# Edits to an antibody Fv against a yeast aminotransferase

The target was the putative glutamine--fructose-6-phosphate aminotransferase [isomerizing] of Saccharomyces cerevisiae.

Target sequence: MCGIFGYCNFLIEKTRGEIIDTLIEGLQALEYKEYDSSGISIQGDELESLNIYKQTGKISSLKEEIDLYNLNKNLPFISHCGIAHTRRATHGGLRRANCHPHNSDPSNEFVVVHNGVITNFANLKALLMAKGYVFKSDTDTECIPKLYKHIYDTSIELGYNLDFHVLTNLVLKELEGSYGLLCTSSHFPDEVVAARKGSPLVIGVKGKTDMDVNFVEVEYLDQEEDYLKLNTQTKSSGNVLAAAPVKYNTCLRKSPPFVHNT

Starting Fv, with each chain numbered sequentially: VH: QVQLQESGPGLVKPSETLSLTCTVSGFSLSSYYVHWVRQAPGKGLEWLGYIYTSGTTRYNTPFTSRLTISVDTSKNQFSLKLSSVTAADTAVYYCAREYWRNTSESDYYYFDYWGQGTLVTVSS VL: EIVLTQSPDFQSVTPKEKVTITCRASQSIGSSLHWYQQKPDQSPKLLIKYASYSFSGIPSRFSGSGSGTDFTLTINSLEAEDAATYYCHQSDSWPLTFGQGTKLEIK

The predicted pose of the binder on its target:
């Protein structure tokens, strides 16, 4: 009923307009019935900044919202990771604040799209509020990017330099329930993290030749048989299909730059 | 130091256009939205609209036909024009900055810095 | 558009007393409600952001609570300098709106 989608390009130049069009087309391909909201996250004008555009209603309402901002659609990106979401209202009702993506903070240091139910979100929210995090929505998803930022900031204070996939593993260990998620971060601008518990994911890779894709095993909160193992594959040549080249410095359970979830 | 300062004529005749300028300093124009808010004498606060340096604006519904908000980034100035004014437009006009605004449109925040306000009286 | 209704419109208060001001939204706004203080002939000053978080430099006697549609600003021990008009403001939806204000005077 809800869908998440990601799109990344690496060393293949795409304009902001092309990236937005690709994300919107990905959401349209996921739309089976009426959805009550949609949203995307893309890089902003400043290096390593992230912007969120979201709206209640159909995807056409999202397009209208984006058009209000007169974005420079010709701005080129040699590397970019974008994420997108469509859904019916499931928690907190039909308000713009409840649409995905959700952010960690006003600077969008971590941005998440998610399908599923985080069963311990009330406890996580209470903990994060005690740490000074401000919640703006009624959704369980909002705790995820805030938890990312909390763990990230704590790691920096303790002198660690976590990779995005290590950080993600720490976040996932604190989540209870079911999820499919994509996360981007201003701290990891060339990367997207995907994780899931209980749903299929599809990864498409398109490159010229001899592109290596490396996956790292991630420990999950266990729903039986959700554990995904991937062999380290040294490379492939010839016709590798779908999406953009993606750097994975992080775990993938079933991750993609573009993902249909449920 | 973040500063916002409104300026303009204190008296405007009915049916004419009210023009105000907000001069800002101490923050990056590309990262913030500047809003206009007014307050009629003895009355409450009324949001008029905002502008971002890209030229993106939103206006409160009653003002959409009369209000123009603009920006001149080379002068660090935001401008307000309200056409066809009446005595009901007599107010103190404020400019205000939305807290820590990047170009994301996911959230709307509070106003952390306000100008001192400028009184505009509409009278013959 | 979201209407914010404050109560009371006016209150005359003795120093050291506890004061409670309410703000009711016409529909749920989550926690996207902010409180401002405006002294005579001054611009508004932010007190409380997102229903319950004190802005930097605000005296601890000011606190906020609530979510959804019902919000409260509390002054635990009123001081003479707190004589002002107080406004709530919602940032959940366009157009942005303010409450009609609550004027506090010192007896």
């Amino acid at each position: 009923m809800c869908g998440i989608f990601g799109y990344c390009n690496f060393l293949i130049e795409k304009t902001r307009g092309e990236i937005i069009d690709t994300l919107i087309e990905g959401l349209q391909a996921l739309e089976y019935k009426e959805y009550d909201s949609s949203g995307i996250s893309i890089q902003g004008d400043e290096l390593e900044s992230l912007n969120i555009y979201k709206q209640t209603g159909k995807i056409s309402s999202l397009k209208e919202e984006i058009d209000l901002y007169n974005l420079n659609k010709n701005l080129p990106f040699i590397s970019h990771c974008g994420i997108a979401h469509t859904r019916r209202a499931t928690h907190g009702g039909l308000r713009r604040a409840n649409c995905h993506p959700h952010n960690s903070d006003p600077s969008n240091e971590f941005v998440v799209v998610h399908n599923g139910v985080i069963t311990n979100f009330a406890n996580l929210k209470a903990l994060l509020m005690a740490k000074g995090y401000v919640f703006k929505s009624d959704t369980d998803t909002e705790c995820i990017p805030k938890l990312y930022k909390h763990i990230y900031d704590t790691s920096i204070e303790l002198g660690y330099n976590l990779d995005f996939h290590v950080l993600t593993n720490l976040v996932l260990k604190e989540l209870e329930g079911s999820y499919g998620l994509l996360c981007t971060s201003s701290h990891f601008p060339d990367e997207v993290v995907a994780a899931r518990k209980g749903s299929p994911l599809v990864i498409g890779v398109k490159g010229k030749t001899d592109m290596d894709v490396n996956f790292v095993e991630v420990e999950y909160l266990d729903q039986e048989e959700d554990y995904l193992k991937l062999n380290t594959q040294t490379k492939s040549s010839g016709n590798v299909l779908a999406a953009a080249p993606v750097k994975y410095n992080t775990c993938l359970r079933k991750s993609p730059p573009f993902v249909h979830n449920t | 130091q973040v500063q916002l300062q409104e300026s303009g004529p204190g008296l405007v005749k009915p049916s004419e256009t009210l023009s105000l300028t907000c001069t800002v300093s101490g923050f990056s124009l590309s990262s913030y939205y500047v809003h206009w808010v007014r307050q009629a004498p003895g009355k409450g606060l009324e949001w008029l609209g905002y502008i971002y340096t890209s030229g993106t604006t939103r206006y409160n519904t009653p003002f959409t036909s009369r209000l123009t908000i603009s920006v001149d980034t080379s002068k660090n100035q935001f401008s307000l024009k309200l056409s066809s004014v009446t005595a009901a437009d007599t107010a103190v006009y404020y400019c205000a900055r939305e807290y820590w605004r990047n170009t994301s449109e996911s959230d709307y925040y509070y106003f952390d810095y306000w100008g001192q306000g400028t009184l505009v009286t509409v009278s013959s | 558009e979201i209407v914010l209704t404050q109560s009371p419109d006016f209150q005359s208060v003795t120093p050291k007393e506890k004061v409670t001001i309410t703000c009711r939204a016409s529909q749920s706004i989550g926690s996207s409600l902010h409180w401002y203080q405006q002294k005579p002939d001054q611009s508004p000053k932010l007190l409380i952001k997102y229903a319950s978080y004190s802005f930097s430099g605000i005296p601890s006697r000011f606190s906020g609570s609530g979510s959804g549609t019902d919000f409260t600003l509390t002054i635990n021990s009123l001081e003479a300098e707190d004589a002002a008009t107080y406004y709530c403001h919602q940032s959940d939806s366009w157009p942005l709106t303010f409450g009609q204000g609550t004027k506090l005077e010192i007896k």

All structures and changes in binding were computed rather than measured, and reflect how a predictive model rated each variant's interface.

Step 1. Heavy E105Y and light S32D, made together, were disfavored by the calculation. Heavy E105, in CDR-H3, had only grazed target I52, and light S32, in CDR-L1, had no steady partner. With an aromatic ring at one site and a carboxylate at the other, the Fv could not be placed reliably. Neither edit could be blamed alone, and the starting design remained the current lead.

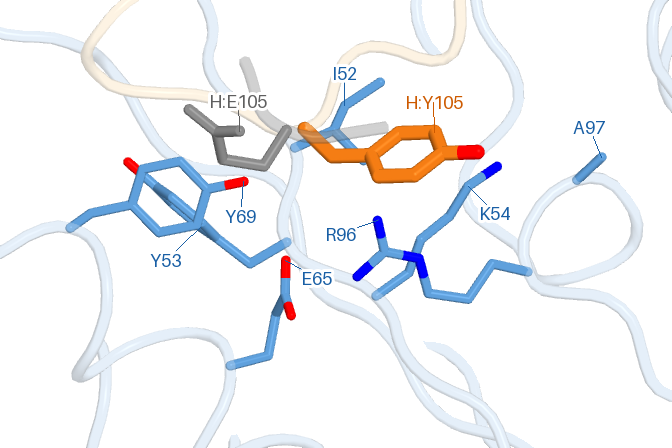
Heavy E105Y, with the old side chain gray, the new one orange, and target I52, Y53, K54, E65, Y69, R96 and A97 blue. These views use one predicted model apiece and draw its polar contacts as dashes; the discussion ignores those that don't recur across predictions.

Step 2. Heavy T56S with heavy E105Q was favored, and both edits entered the current lead. In CDR-H2, the smaller serine packed against target Y69, which threonine had only brushed. Heavy Q105 settled among target Y53, K54, E65, Y69 and R96, hydrogen bonding to E65 and the backbones of I52 and K54. A neutral amide probably suited the acidic target E65 better than a carboxylate had, although the two edits' contributions were not separated.

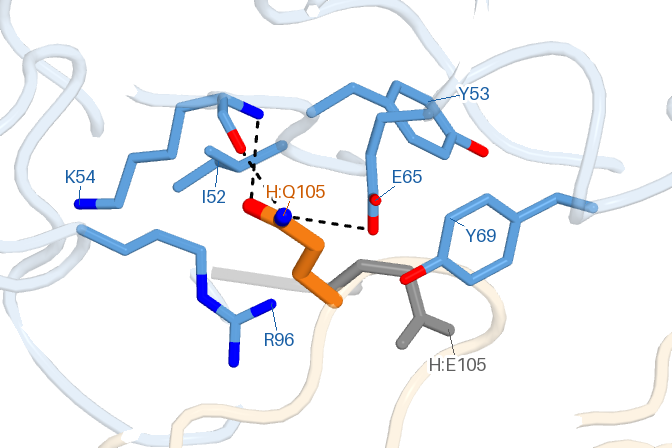
Heavy E105Q with target I52, Y53, K54, E65, Y69 and R96.

Step 3. Heavy Q105E and light D92Q were strongly disfavored. The first put a negative charge back where glutamine had bonded to target E65, and the second removed the CDR-L3 carboxylate that formed a salt bridge with target R95. Either could have cost a useful polar pairing, but the predicted complex was too uncertain to tell. Both were dropped.

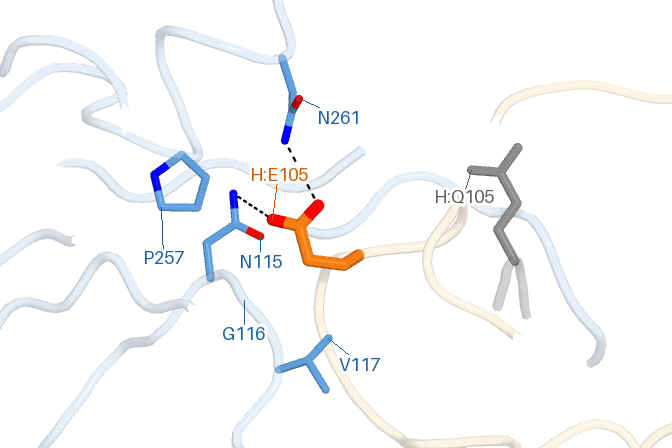
Heavy Q105E, with the old binder laid onto the new pose, and target N115, G116, V117, P257 and N261.

Step 4. For heavy N102A plus heavy S104G, the calculation favored the variant, which became the current lead. In place of asparagine's glancing contacts, heavy A102 made a backbone-to-backbone hydrogen bond with target P106. Heavy G104 gave up serine's packing against target N51, I52 and Y53 and its bond to the I52 backbone. Heavy Q105 also lost some packing, and heavy S106 took over its bond to the target K54 backbone. Smaller residues may have let CDR-H3 settle more comfortably, but the gain belonged to the pair.

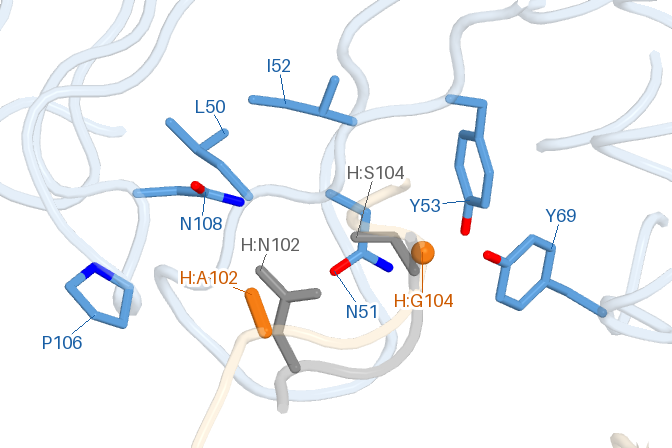
Heavy S104G and N102A with target L50, N51, I52, Y53, Y69, P106 and N108.

Step 5. Light S31F was strongly disfavored and was not kept. This CDR-L1 serine had skimmed target F135 and K136. The phenyl ring also reached target K125 and S137, but packed firmly against nothing. Although some contacts formed elsewhere, hydrogen bonds from heavy S56 to target L68 and from heavy S106 to target R96 disappeared. Hydrophobic bulk at this largely polar edge may have disturbed the wider fit.

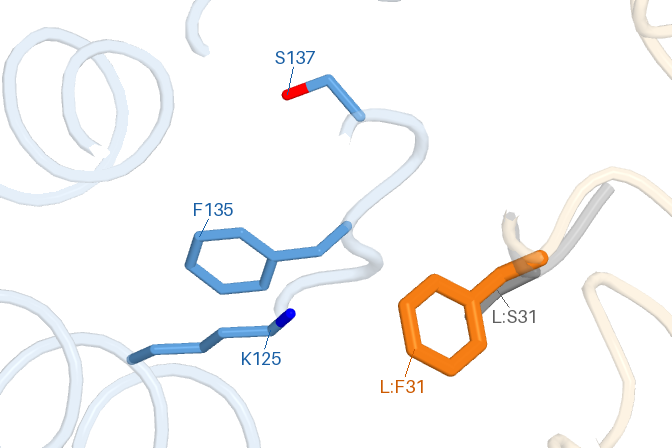
Light S31F with target K125, F135 and S137.

Step 6. Heavy R101M was neither favored nor disfavored, so the current lead stood. The CDR-H3 arginine had made faint contact with target P106, and methionine found no lasting partner. The pose shifted and traded contacts: heavy A102 lost its bond to target P106, while heavy S54 gained one to the backbone of target Y69. Arginine's positive charge therefore seemed dispensable.

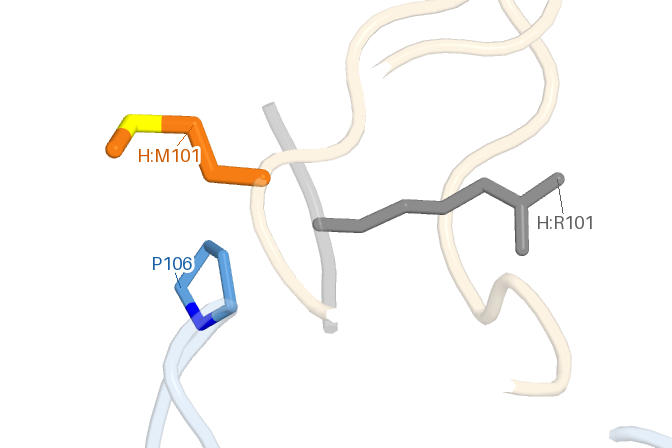
Heavy R101M with target P106.

Step 7. Heavy R101D was disfavored by a wide margin and set aside. Replacing the long, basic side chain near target P106 with a short, acidic one left no dependable pose, so contacts could not explain the result. Since methionine had been tolerated, the trouble probably lay in aspartate itself rather than in the loss of arginine.

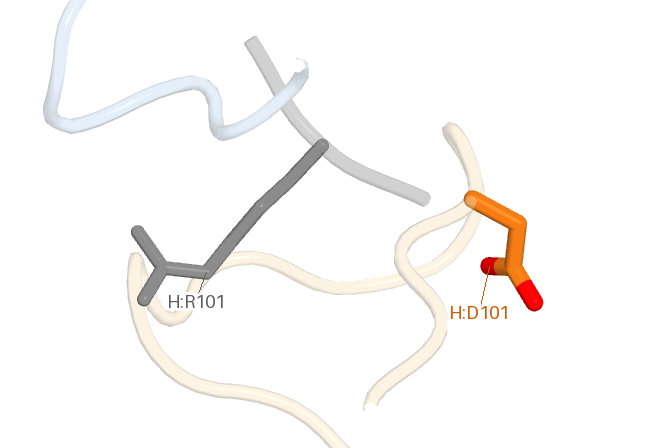
Heavy R101D, with the old binder laid onto the new pose and no target residue near enough to draw.

Step 8. Heavy S56W combined with heavy G104S was strongly disfavored, and neither edit was retained. Heavy S56 had bonded to the backbone of target L68 and packed against target Y69, while heavy G104 had lain lightly against target I52, Y53 and Y69. The variant's placement was uncertain. Serine had occupied heavy 104 in earlier leads, making the bulky tryptophan the likelier cause, though it was not tested alone.

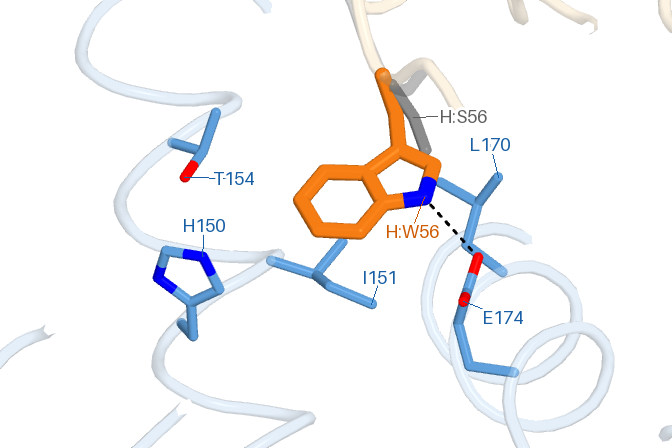
Heavy S56W, with the old binder laid onto the new pose, and target H150, I151, T154, L170 and E174.

Step 9. Heavy R101E was favored by the calculation and joined the current lead. Where arginine had only grazed target P106, glutamate packed against it, formed a backbone-to-backbone hydrogen bond with it and bonded to target S107. The pose shifted, bringing heavy W100 and A102 against target N108. Negative charge alone could not account for this, given the result with aspartate. Glutamate's extra methylene plausibly provided the reach for a polar contact that methionine was poorly equipped to make.

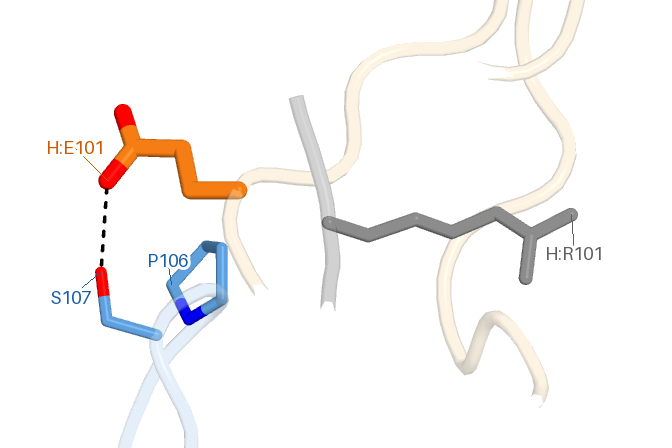
Heavy R101E with target P106 and S107.

Step 10. Heavy T103M was disfavored, and threonine stayed. Its hydrogen bond from CDR-H3 to target N51 gave way to methionine packing against target D45. A nonpolar side chain beside a carboxylate was probably a poor exchange, even though heavy S56 gained a bond to the backbone of target Y69.

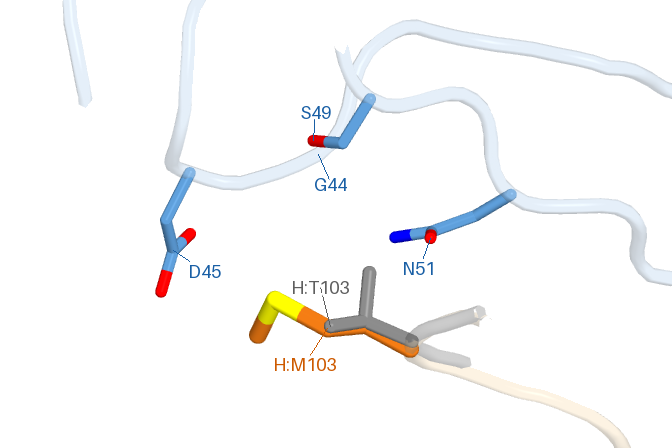
Heavy T103M with target G44, D45, S49 and N51.

Step 11. With heavy Y108F, the design was strongly disfavored, leaving the current lead unchanged. The CDR-H3 tyrosine had rested on target P106 and K136, whereas phenylalanine lay against target R96. Some contacts appeared elsewhere, but heavy W100 lost its packing with target P106 and N108, and heavy E101 lost its backbone bond to target P106. The hydroxyl may have helped orient the ring and its loop, although it had shown no hydrogen bond to the target.

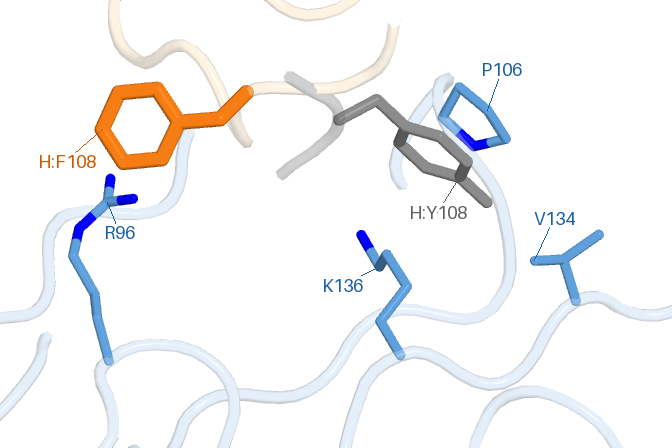
Heavy Y108F with target R96, P106, V134 and K136.

Step 12. Heavy D107Y was sharply disfavored and was discarded. This CDR-H3 aspartate had formed a salt bridge with target K54, hydrogen bonded to target N103 and packed against target K136. No trustworthy pose emerged with tyrosine. A compact acid presumably suited a site flanked by lysines far better than a large, neutral ring.

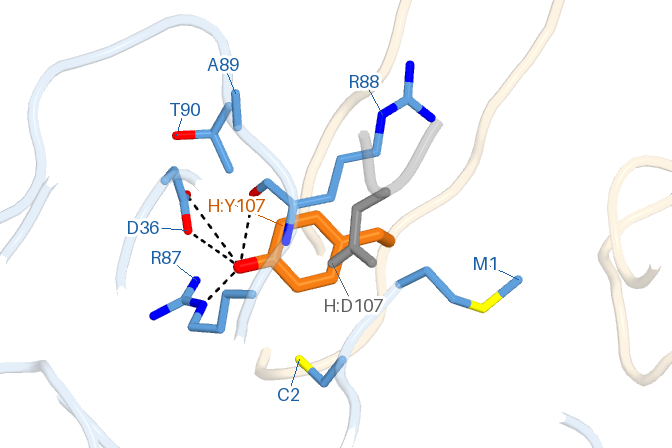
Heavy D107Y, with the old binder laid onto the new pose, and target M1, C2, D36, R87, R88, A89 and T90.

Step 13. Light W94E was strongly disfavored by the calculation and was not carried forward. The CDR-L3 tryptophan had only brushed target R96, yet with glutamate the model could not settle on a complex. So slight a contact did not explain the loss. The indole may have supported the neighboring binder loops, a role that a possible charge pairing could not replace.

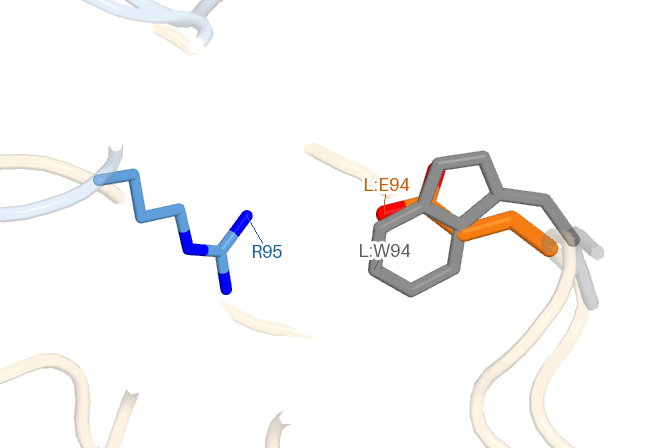
Light W94E, with the old binder laid onto the new pose, and target R95.

Step 14. Light Y53E was heavily disfavored, and the current lead kept its tyrosine. From CDR-L2, that residue had packed against target V134 and hydrogen bonded to the backbones of target Y133 and F135. The glutamate variant had no reliable placement. A flexible, charged side chain probably could not reproduce this combination of a flat packing surface and a hydrogen bond donor.

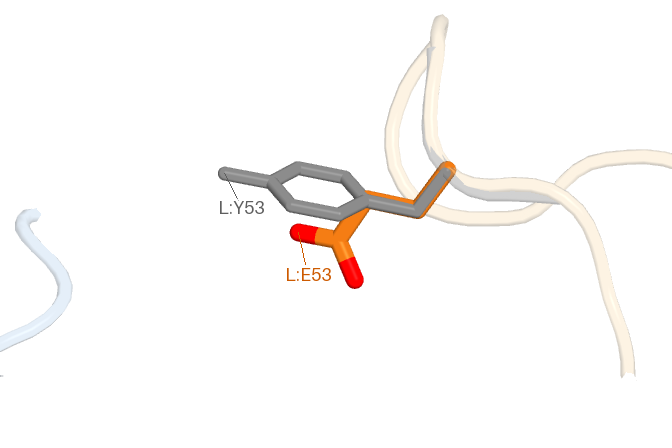
Light Y53E, with the old binder laid onto the new pose and no target residue near enough to draw.

The best design overall was that of step 9, which the calculation strongly favored over the start and modelled with a confident interface. It carried heavy T56S, R101E, N102A, S104G and E105Q, with the light chain unchanged.

Final sequence: VH: QVQLQESGPGLVKPSETLSLTCTVSGFSLSSYYVHWVRQAPGKGLEWLGYIYTSGSTRYNTPFTSRLTISVDTSKNQFSLKLSSVTAADTAVYYCAREYWEATGQSDYYYFDYWGQGTLVTVSS VL: EIVLTQSPDFQSVTPKEKVTITCRASQSIGSSLHWYQQKPDQSPKLLIKYASYSFSGIPSRFSGSGSGTDFTLTINSLEAEDAATYYCHQSDSWPLTFGQGTKLEIK

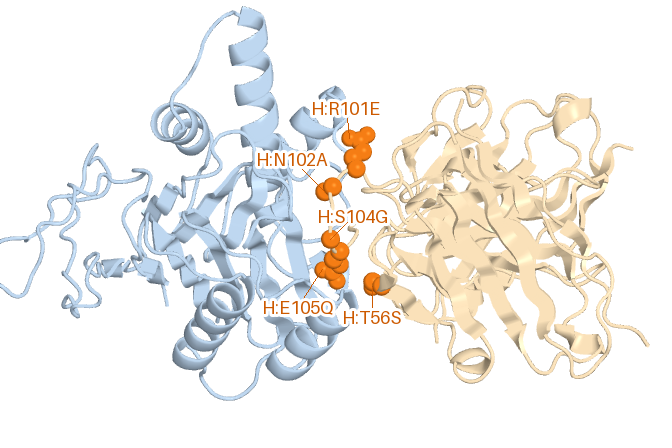
The whole final complex, with the target pale blue, the binder pale orange and the side chains that differ from the start as orange spheres.

Against this target, the predictions favored an interface carried mainly by CDR-H3. The target loop from P106 to N108 was best met by aromatic packing from heavy Y99, W100 and Y108, a glutamate at heavy 101 and backbone hydrogen bonding from heavy 101 and 102. Small residues at heavy 102 and 104 were favored as a pair. The preferred polar matches were threonine at heavy 103 for target N51, a neutral amide at heavy 105 for target E65 and a short acid at heavy 107 for target K54.

Around that core, the favored design placed a small serine at heavy 56 by the target L68 backbone and paired heavy R58, which was never edited, with target E65. Light Y50 and Y53 covered target V134, while the acidic light D92, assisted by light S32 and the light I29 backbone, held target R95.

The predictions argued against aspartate at heavy 101, methionine at heavy 103, phenylalanine at heavy 108 or light 31, tyrosine at heavy 107, and glutamate in place of light Y53 or W94. With less certainty, because these came only in pairs, they also argued against tryptophan at heavy 56, glutamate or tyrosine at heavy 105, aspartate at light 32 and loss of the charge at light 92.